Designing a nanobody against a GRAM domain-containing protein

The target is a GRAM domain-containing protein from a Bacteroidales bacterium: MKIEMNPNEMVIKANDSSQVLNGSSIKGKLILTNQRLYFKASDNGKRHNDVEIMPDDIKEVMLFNNRILFSTGLNIVTDDGIENKFLVKNRNDWSEMIVRMC

The starting nanobody, numbered sequentially rather than by an antibody scheme, is: QVQLQESGGGLVQAGGSLRLSCAAAGRTSSIYMIGWFRQAPGKEREFVGTMAWSSSFTYYADSVKGRFIISRDNAKNTVYLQMNSLKPEDTAVYYCAASVSYTLKEERYAYWGQGTQVTVSS

Structure prediction before any mutation:
Amino acid sequence: MKIEMNPNEMVIKANDSSQVLNGSSIKGKLILTNQRLYFKASDNGKRHNDVEIMPDDIKEVMLFNNRILFSTGLNIVTDDGIENKFLVKNRNDWSEMIVRMC
Amino acid sequence: QVQLQESGGGLVQAGGSLRLSCAAAGRTSSIYMIGWFRQAPGKEREFVGTMAWSSSFTYYADSVKGRFIISRDNAKNTVYLQMNSLKPEDTAVYYCAASVSYTLKEERYAYWGQGTQVTVSS
């Protein structure tokens, strides 16, 4: 799975993930680089389901549980109050790495 | 509901060391991060360092890296700030604070102690 890399951008961590939306989910990869947090949706190169979050915009990372699917993940809350929910393994390690970038 | 109580503040000469304690009580299982902030007279409160409640993750402000060490005693629900090589500019009221999320942003720390004074004389 490829994303367009900025100059001097390096991948720090990448895992299979799903973005949880209102009543649905989108499969993809959650990717942390030295510059940004990026969700690459599995949509054959289309970008309109991708999510880009700049570290400076992150207010906090919360853990969440999806009671219906018995799955766990991260809720990345940005300074404007927007929530971005991702199912991912090793969510505590992800949370610590994201906070370190902020 | 989480209650935090700092102790261990005092007067110390420059170059000296001091250890602060922060005892946590109540629903401590809800804590994700616990850390230290400080406020010098006439200045805004600033971040000192923080530790994840359930791991060894720590993060420090540049001004204290290498001099201050945060540690935890899980049996006592207590977090410590070991302050070494103290400078007069470390003089401040030191606050212990806890967050129920992973964050470095002061405004997201919901629980605060009342503070303990540290004075570093030259």

Every structure and binding outcome described here comes from computation, not from experiment.

1. What does S101R do in the nanobody's CDR3 loop, where Ser101 rests against the target's Glu60 and hydrogen bonds to it? It is predicted to weaken binding greatly, so the starting design remains the baseline, the best design so far. The variant has no reliably modelled complex. Arginine complements glutamate in charge, but may be too long for this spot.

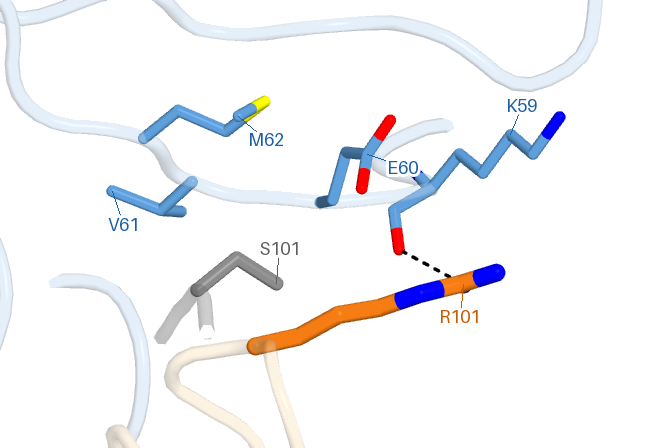
S101R near target Lys59, Glu60, Val61 and Met62, with the old side chain in gray, the new one in orange and the target's residues in blue. The close-ups each come from a single predicted structure, whose polar contacts are dashed; the discussion ignores those that don't recur across predictions.

2. Next door, the binder's Tyr102 forms a backbone-to-backbone hydrogen bond with target Val61 and lies against Val61, Leu63, Ser95 and Glu96. How does Y102P fare? Binding is predicted to weaken sharply, and the binder's placement becomes uncertain. Proline lacks both the aromatic ring and a backbone NH, so it probably disrupts the packing and the pairing with the target's strand.

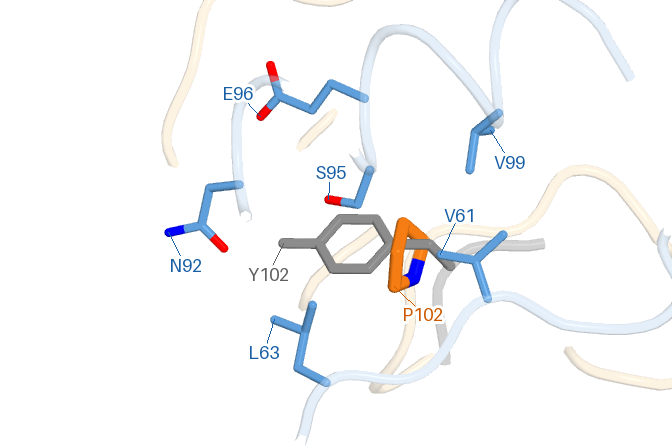
Y102P with target Val61, Leu63, Ser95 and Glu96.

3. Leu104, also in CDR3, touches Val99 on a target helix. What follows from L104K? This change is predicted to strengthen binding and enters the baseline. Lysine keeps the Val99 contact, reaches target Cys102 and hydrogen bonds to its backbone, while the binder's Tyr102 also meets Val99. Lysine's hydrocarbon stem likely stands in for leucine while its amine adds a polar anchor.

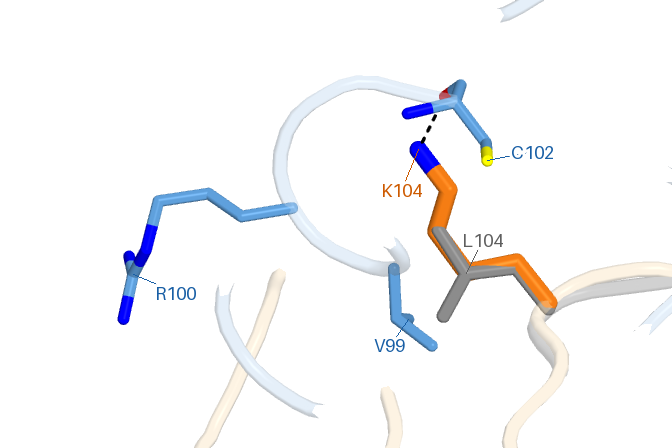
L104K with target Val99, Arg100 and Cys102.

4. With Lys104 now against target Val99 and Cys102, what is the effect of K104W? The prediction is much weaker binding, so lysine stays. No dependable arrangement of the complex emerges. A broad, rigid ring may not fit where the slimmer leucine and lysine do.

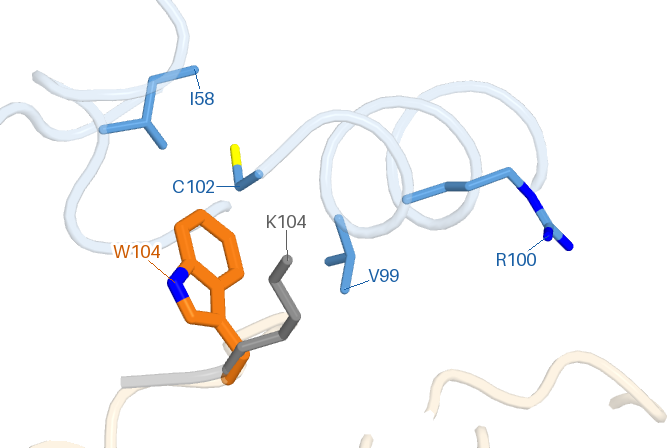
K104W with target Ile58, Val99, Arg100 and Cys102.

5. How does S101Y compare with the serine that hydrogen bonds to target Glu60? It is predicted to weaken binding severely, and the modelled complex is too uncertain to read. Tyrosine offers a hydroxyl too, but at the far end of a ring that probably crowds the target's strand.

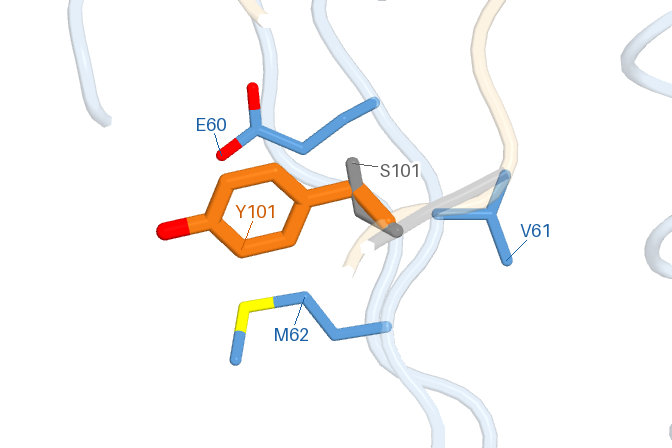
S101Y with target Glu60, Val61 and Met62.

6. And S101T, at the same contact with target Glu60? Predicted binding is essentially unchanged, and the baseline keeps serine. Threonine preserves the hydrogen bond and adds a contact with target Met62, while the binder's Tyr102 loses Val99. A small side chain with a hydroxyl near the backbone seems to suit this position.

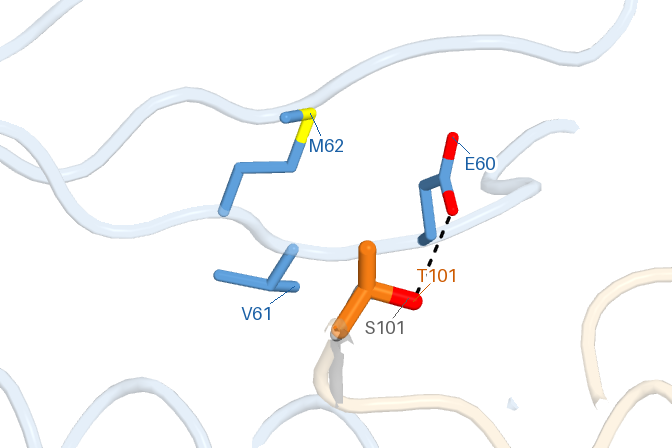
S101T with target Glu60, Val61 and Met62.

7. In the baseline, Tyr102 pairs with the backbone of target Val61, contacts Val61, Leu63, Ser95, Glu96 and Val99, and hydrogen bonds to Asn92. What does Y102K bring? A large weakening of binding is predicted, with no trustworthy placement of the binder. Lysine could in principle pair with Glu96, but a flexible chain probably cannot fill the space between strand and helix as the ring does.

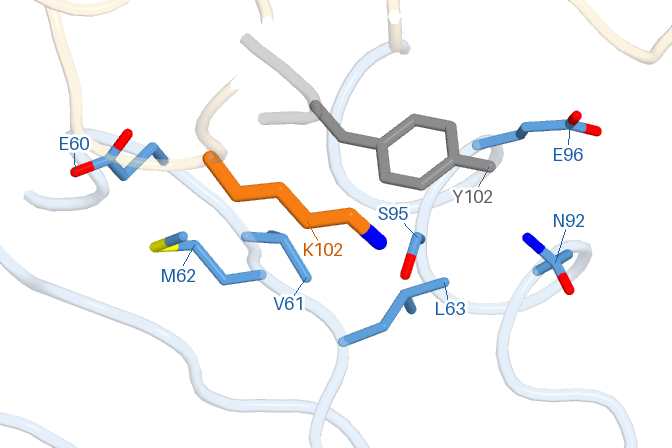
Y102K, laid onto the earlier design's pose, with target Val61, Leu63, Asn92 and Glu96.

8. In CDR2, Phe57 covers Glu96, Val99 and Arg100 of the target's helix. What happens with F57L? Binding is predicted to weaken, so phenylalanine stays. Leucine only grazes Glu96. The binder's Ala52 and Tyr59 pick up contacts with the helix, but Lys104 no longer nestles against target Cys102. Leucine is likely too small to span this patch.

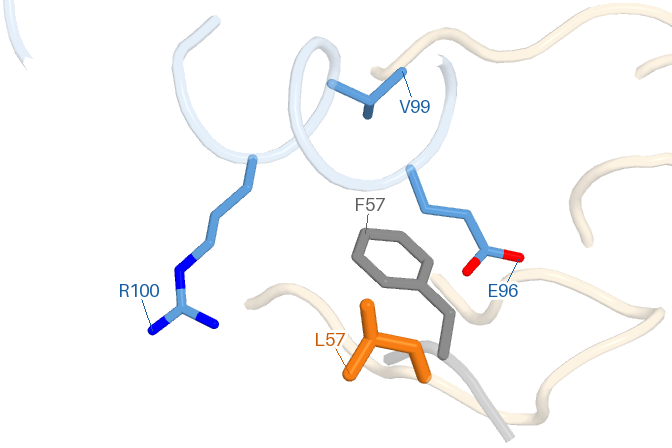
F57L with target Glu96, Val99 and Arg100.

9. Lys105 in CDR3 lies along target Lys59, hydrogen bonds to the backbone of Ile58 and forms a salt bridge with Asp79. Where does K105R lead? It is predicted to strengthen binding and is carried forward. Arginine retains these interactions and also bonds to the backbone of target Asp56. Its wider guanidinium group probably helps by reaching several oxygen atoms at once.

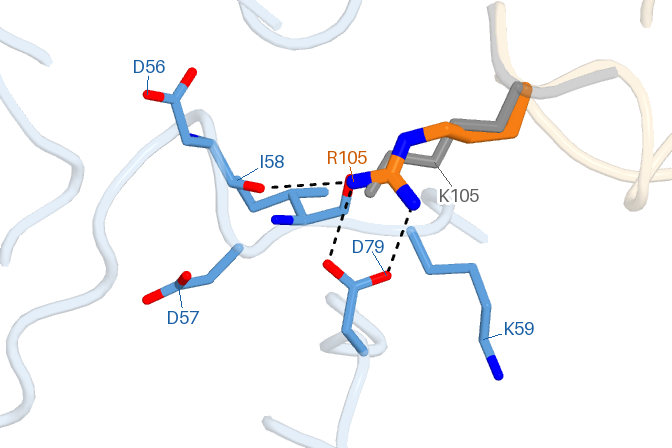
K105R with target Asp56, Ile58, Lys59 and Asp79.

10. Tyr32 in CDR1 leans on target Leu63. What does Y32L do? The variant is predicted to strengthen binding and becomes the baseline. Leucine still meets Leu63, while the binder's Ser101 gains contact with target Met62, and Tyr102 with Asn92 and Glu96. A compact hydrophobic side chain may let CDR3 settle more closely.

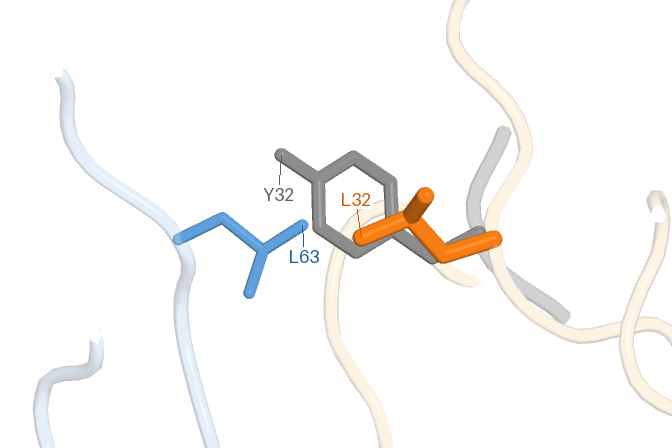
Y32L with target Leu63.

11. Tyr102 now touches target Leu63, Asn92, Ser95 and Glu96, with hydrogen bonds to Asn92 and the Val61 backbone. How does Y102A turn out? Predicted binding weakens dramatically. Alanine keeps the backbone bond, but otherwise touches only Ser95. This suggests that strand pairing is not enough and that the side chain matters a great deal.

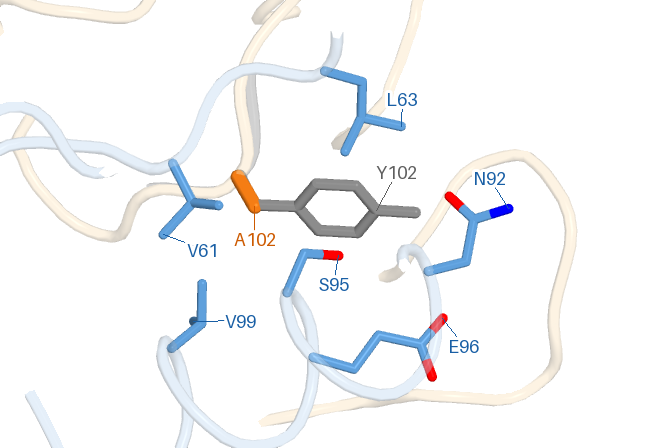
Y102A with target Val61, Leu63, Asn92, Ser95 and Glu96.

12. Tyr59 in CDR2 sits against target Arg100. What comes of Y59V? Binding is predicted to strengthen, and valine joins the baseline. It merely brushes target Val99. Meanwhile the binder's Tyr102 packs less closely with Asn92, and Lys104 gives up a hydrogen bond to the Val99 backbone. The contacts do not explain the gain.

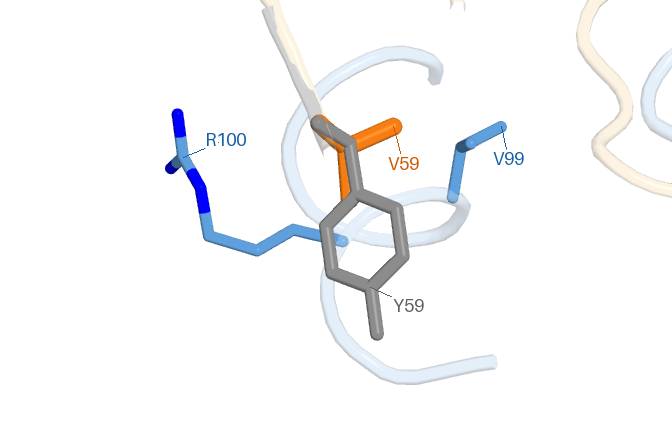
Y59V with target Val99 and Arg100.

13. Glu107 in CDR3 makes only glancing contact with target Lys59. What is the result of E107I? It is predicted to weaken binding heavily, leaving no credible model of the complex. So faint a contact does not account for this. The glutamate may support the loop's shape or offset nearby positive charges.

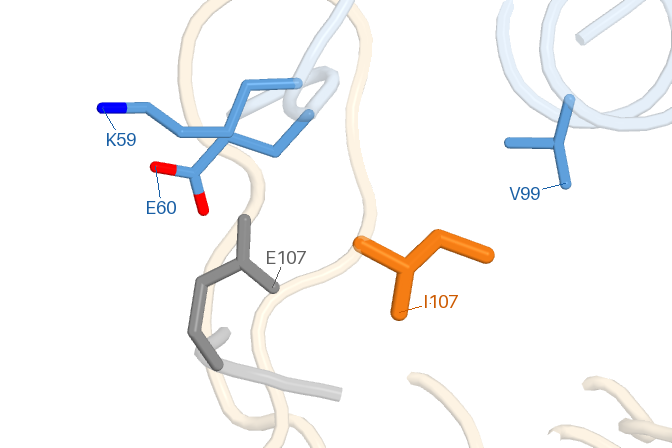
E107I, laid onto the earlier design's pose, with target Lys59, Glu60 and Val99.

14. Tyr102 currently contacts target Leu63, Ser95, Glu96 and Val99, and bonds to Asn92 and the Val61 backbone. How does Y102R compare? Much weaker binding is predicted. Arginine keeps those hydrogen bonds, adds another to Ser95, touches Val61 and Val99 and forms a salt bridge with Glu96, but it loses Leu63. The extra polar interactions apparently cannot replace the ring's fit.

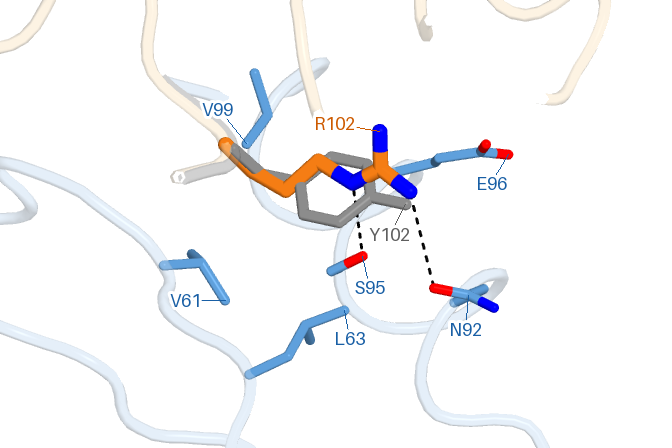
Y102R with target Val61, Leu63, Asn92, Ser95, Glu96 and Val99.

15. Now that Ser101 touches target Met62 as well as bonding to Glu60, what does S101T do? Predicted binding again stays about level, and serine is retained. Threonine makes the same contacts, so its extra methyl group seems to be tolerated without adding anything.

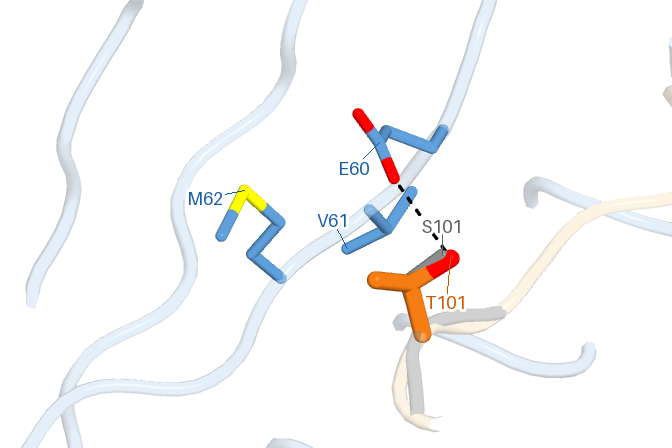
S101T with target Glu60, Val61 and Met62.

16. What about S101K, at that same spot against target Glu60 and Met62? This is predicted to weaken binding greatly. Lysine touches both and forms a salt bridge with Glu60, and the binder's Tyr102 gains contact with Val61. However, the binder's Arg108 ends up near the similarly charged target Lys59. As with arginine and tyrosine, a large side chain probably disturbs how the loop sits.

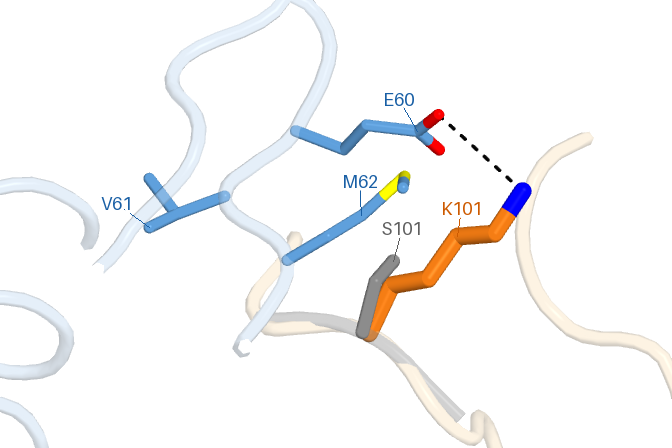
S101K with target Glu60, Val61 and Met62.

17. Phe57 still spans target Glu96, Val99 and Arg100. How does F57W fare? The prediction is for binding to weaken. Tryptophan keeps Glu96 and Arg100 but misses Val99. The binder's Ala52 meets Glu96, and Lys104 shifts from target Cys102 toward Arg100. Both leucine and tryptophan lose Val99 here, which suggests that phenylalanine's particular size and shape matter.

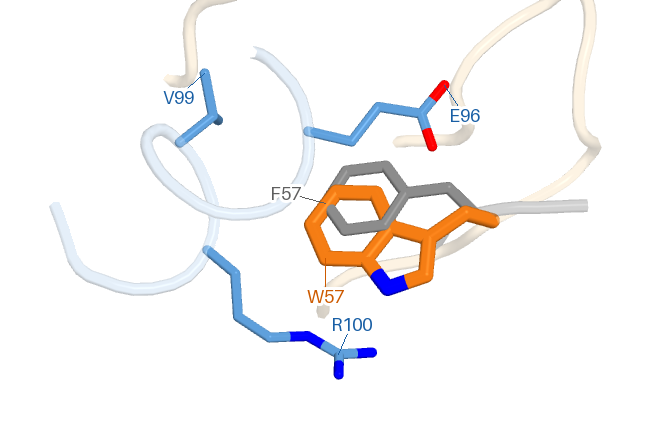
F57W with target Glu96, Val99 and Arg100.

18. What does Y102H do to a position that links target Val61 and Leu63 with Asn92, Ser95, Glu96 and Val99? Binding is predicted to weaken steeply. Histidine holds the Val61 backbone bond and touches Leu63 and Ser95, but lets go of the rest, and the binder's Ser101 loses Met62. The smaller ring probably falls short of much of the helix.

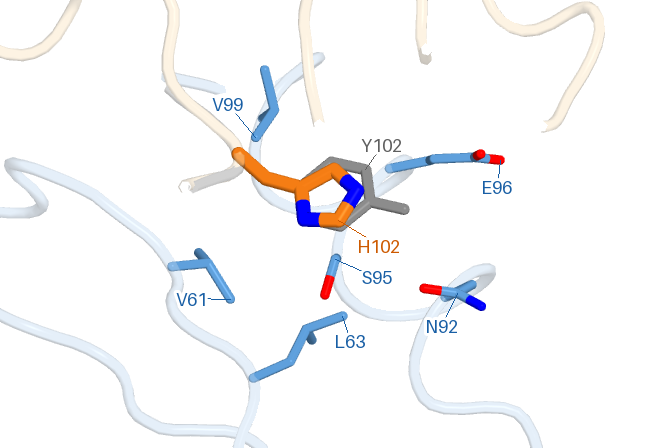
Y102H with target Leu63, Asn92, Ser95, Glu96 and Val99.

19. And Y102S, replacing the same tyrosine between the target's strand and helix? It is predicted to weaken binding, though less drastically than the other changes here, so tyrosine stays. Serine keeps the Val61 backbone bond and hydrogen bonds to Ser95, but the ring's packing is gone and the binder's Phe57 loses Val99. Why serine costs less is not clear from the contacts.

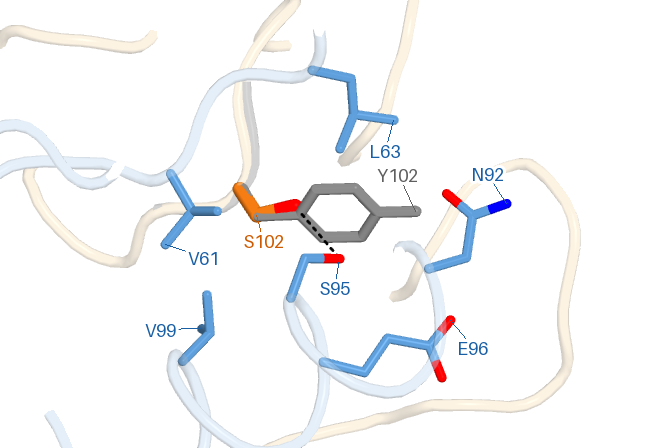
Y102S with target Val61, Leu63, Asn92, Ser95 and Val99.

The best design overall carries Y32L+Y59V+L104K+K105R. It has a confidently modelled interface and is predicted to bind far more strongly than the starting nanobody.

Its sequence is: QVQLQESGGGLVQAGGSLRLSCAAAGRTSSILMIGWFRQAPGKEREFVGTMAWSSSFTVYADSVKGRFIISRDNAKNTVYLQMNSLKPEDTAVYYCAASVSYTKREERYAYWGQGTQVTVSS

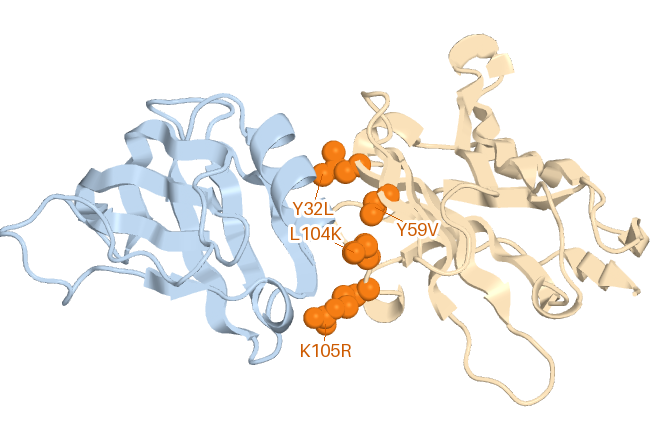
The whole final complex, with the target in pale blue, the binder in pale orange and the side chains that differ from the start as orange spheres.

The predictions favor a binder whose CDR3 runs along the target's strand from Lys59 to Leu63 and reaches across to the helix from Asn92 to Arg100. At its center is the binder's Tyr102, which pairs with the Val61 backbone, fills the space between strand and helix and hydrogen bonds to Asn92. No replacement tried matches it. Binder position 101 needs a small hydroxyl side chain, serine or threonine, facing target Glu60.

Positive charge is favored further along the loop, with Lys104 reaching the backbone of target Cys102, and Arg105 engaging Asp79 and the backbones of Asp56 and Ile58. The binder's Thr103 and Arg108, never varied, hold target Lys59 and Glu60, and the likewise unvaried Ser55 bonds to Glu96. Outside CDR3, the predictions prefer phenylalanine at binder position 57 against the helix, leucine at 32 against Leu63, and valine over tyrosine at 59.

They argue against large side chains at binder position 101, tryptophan at 104, leucine or tryptophan at 57, and trading Glu107 for isoleucine. They also warn against chasing the target's glutamates with positive charges at 101 or 102, where fit appears to count for more than a new salt bridge.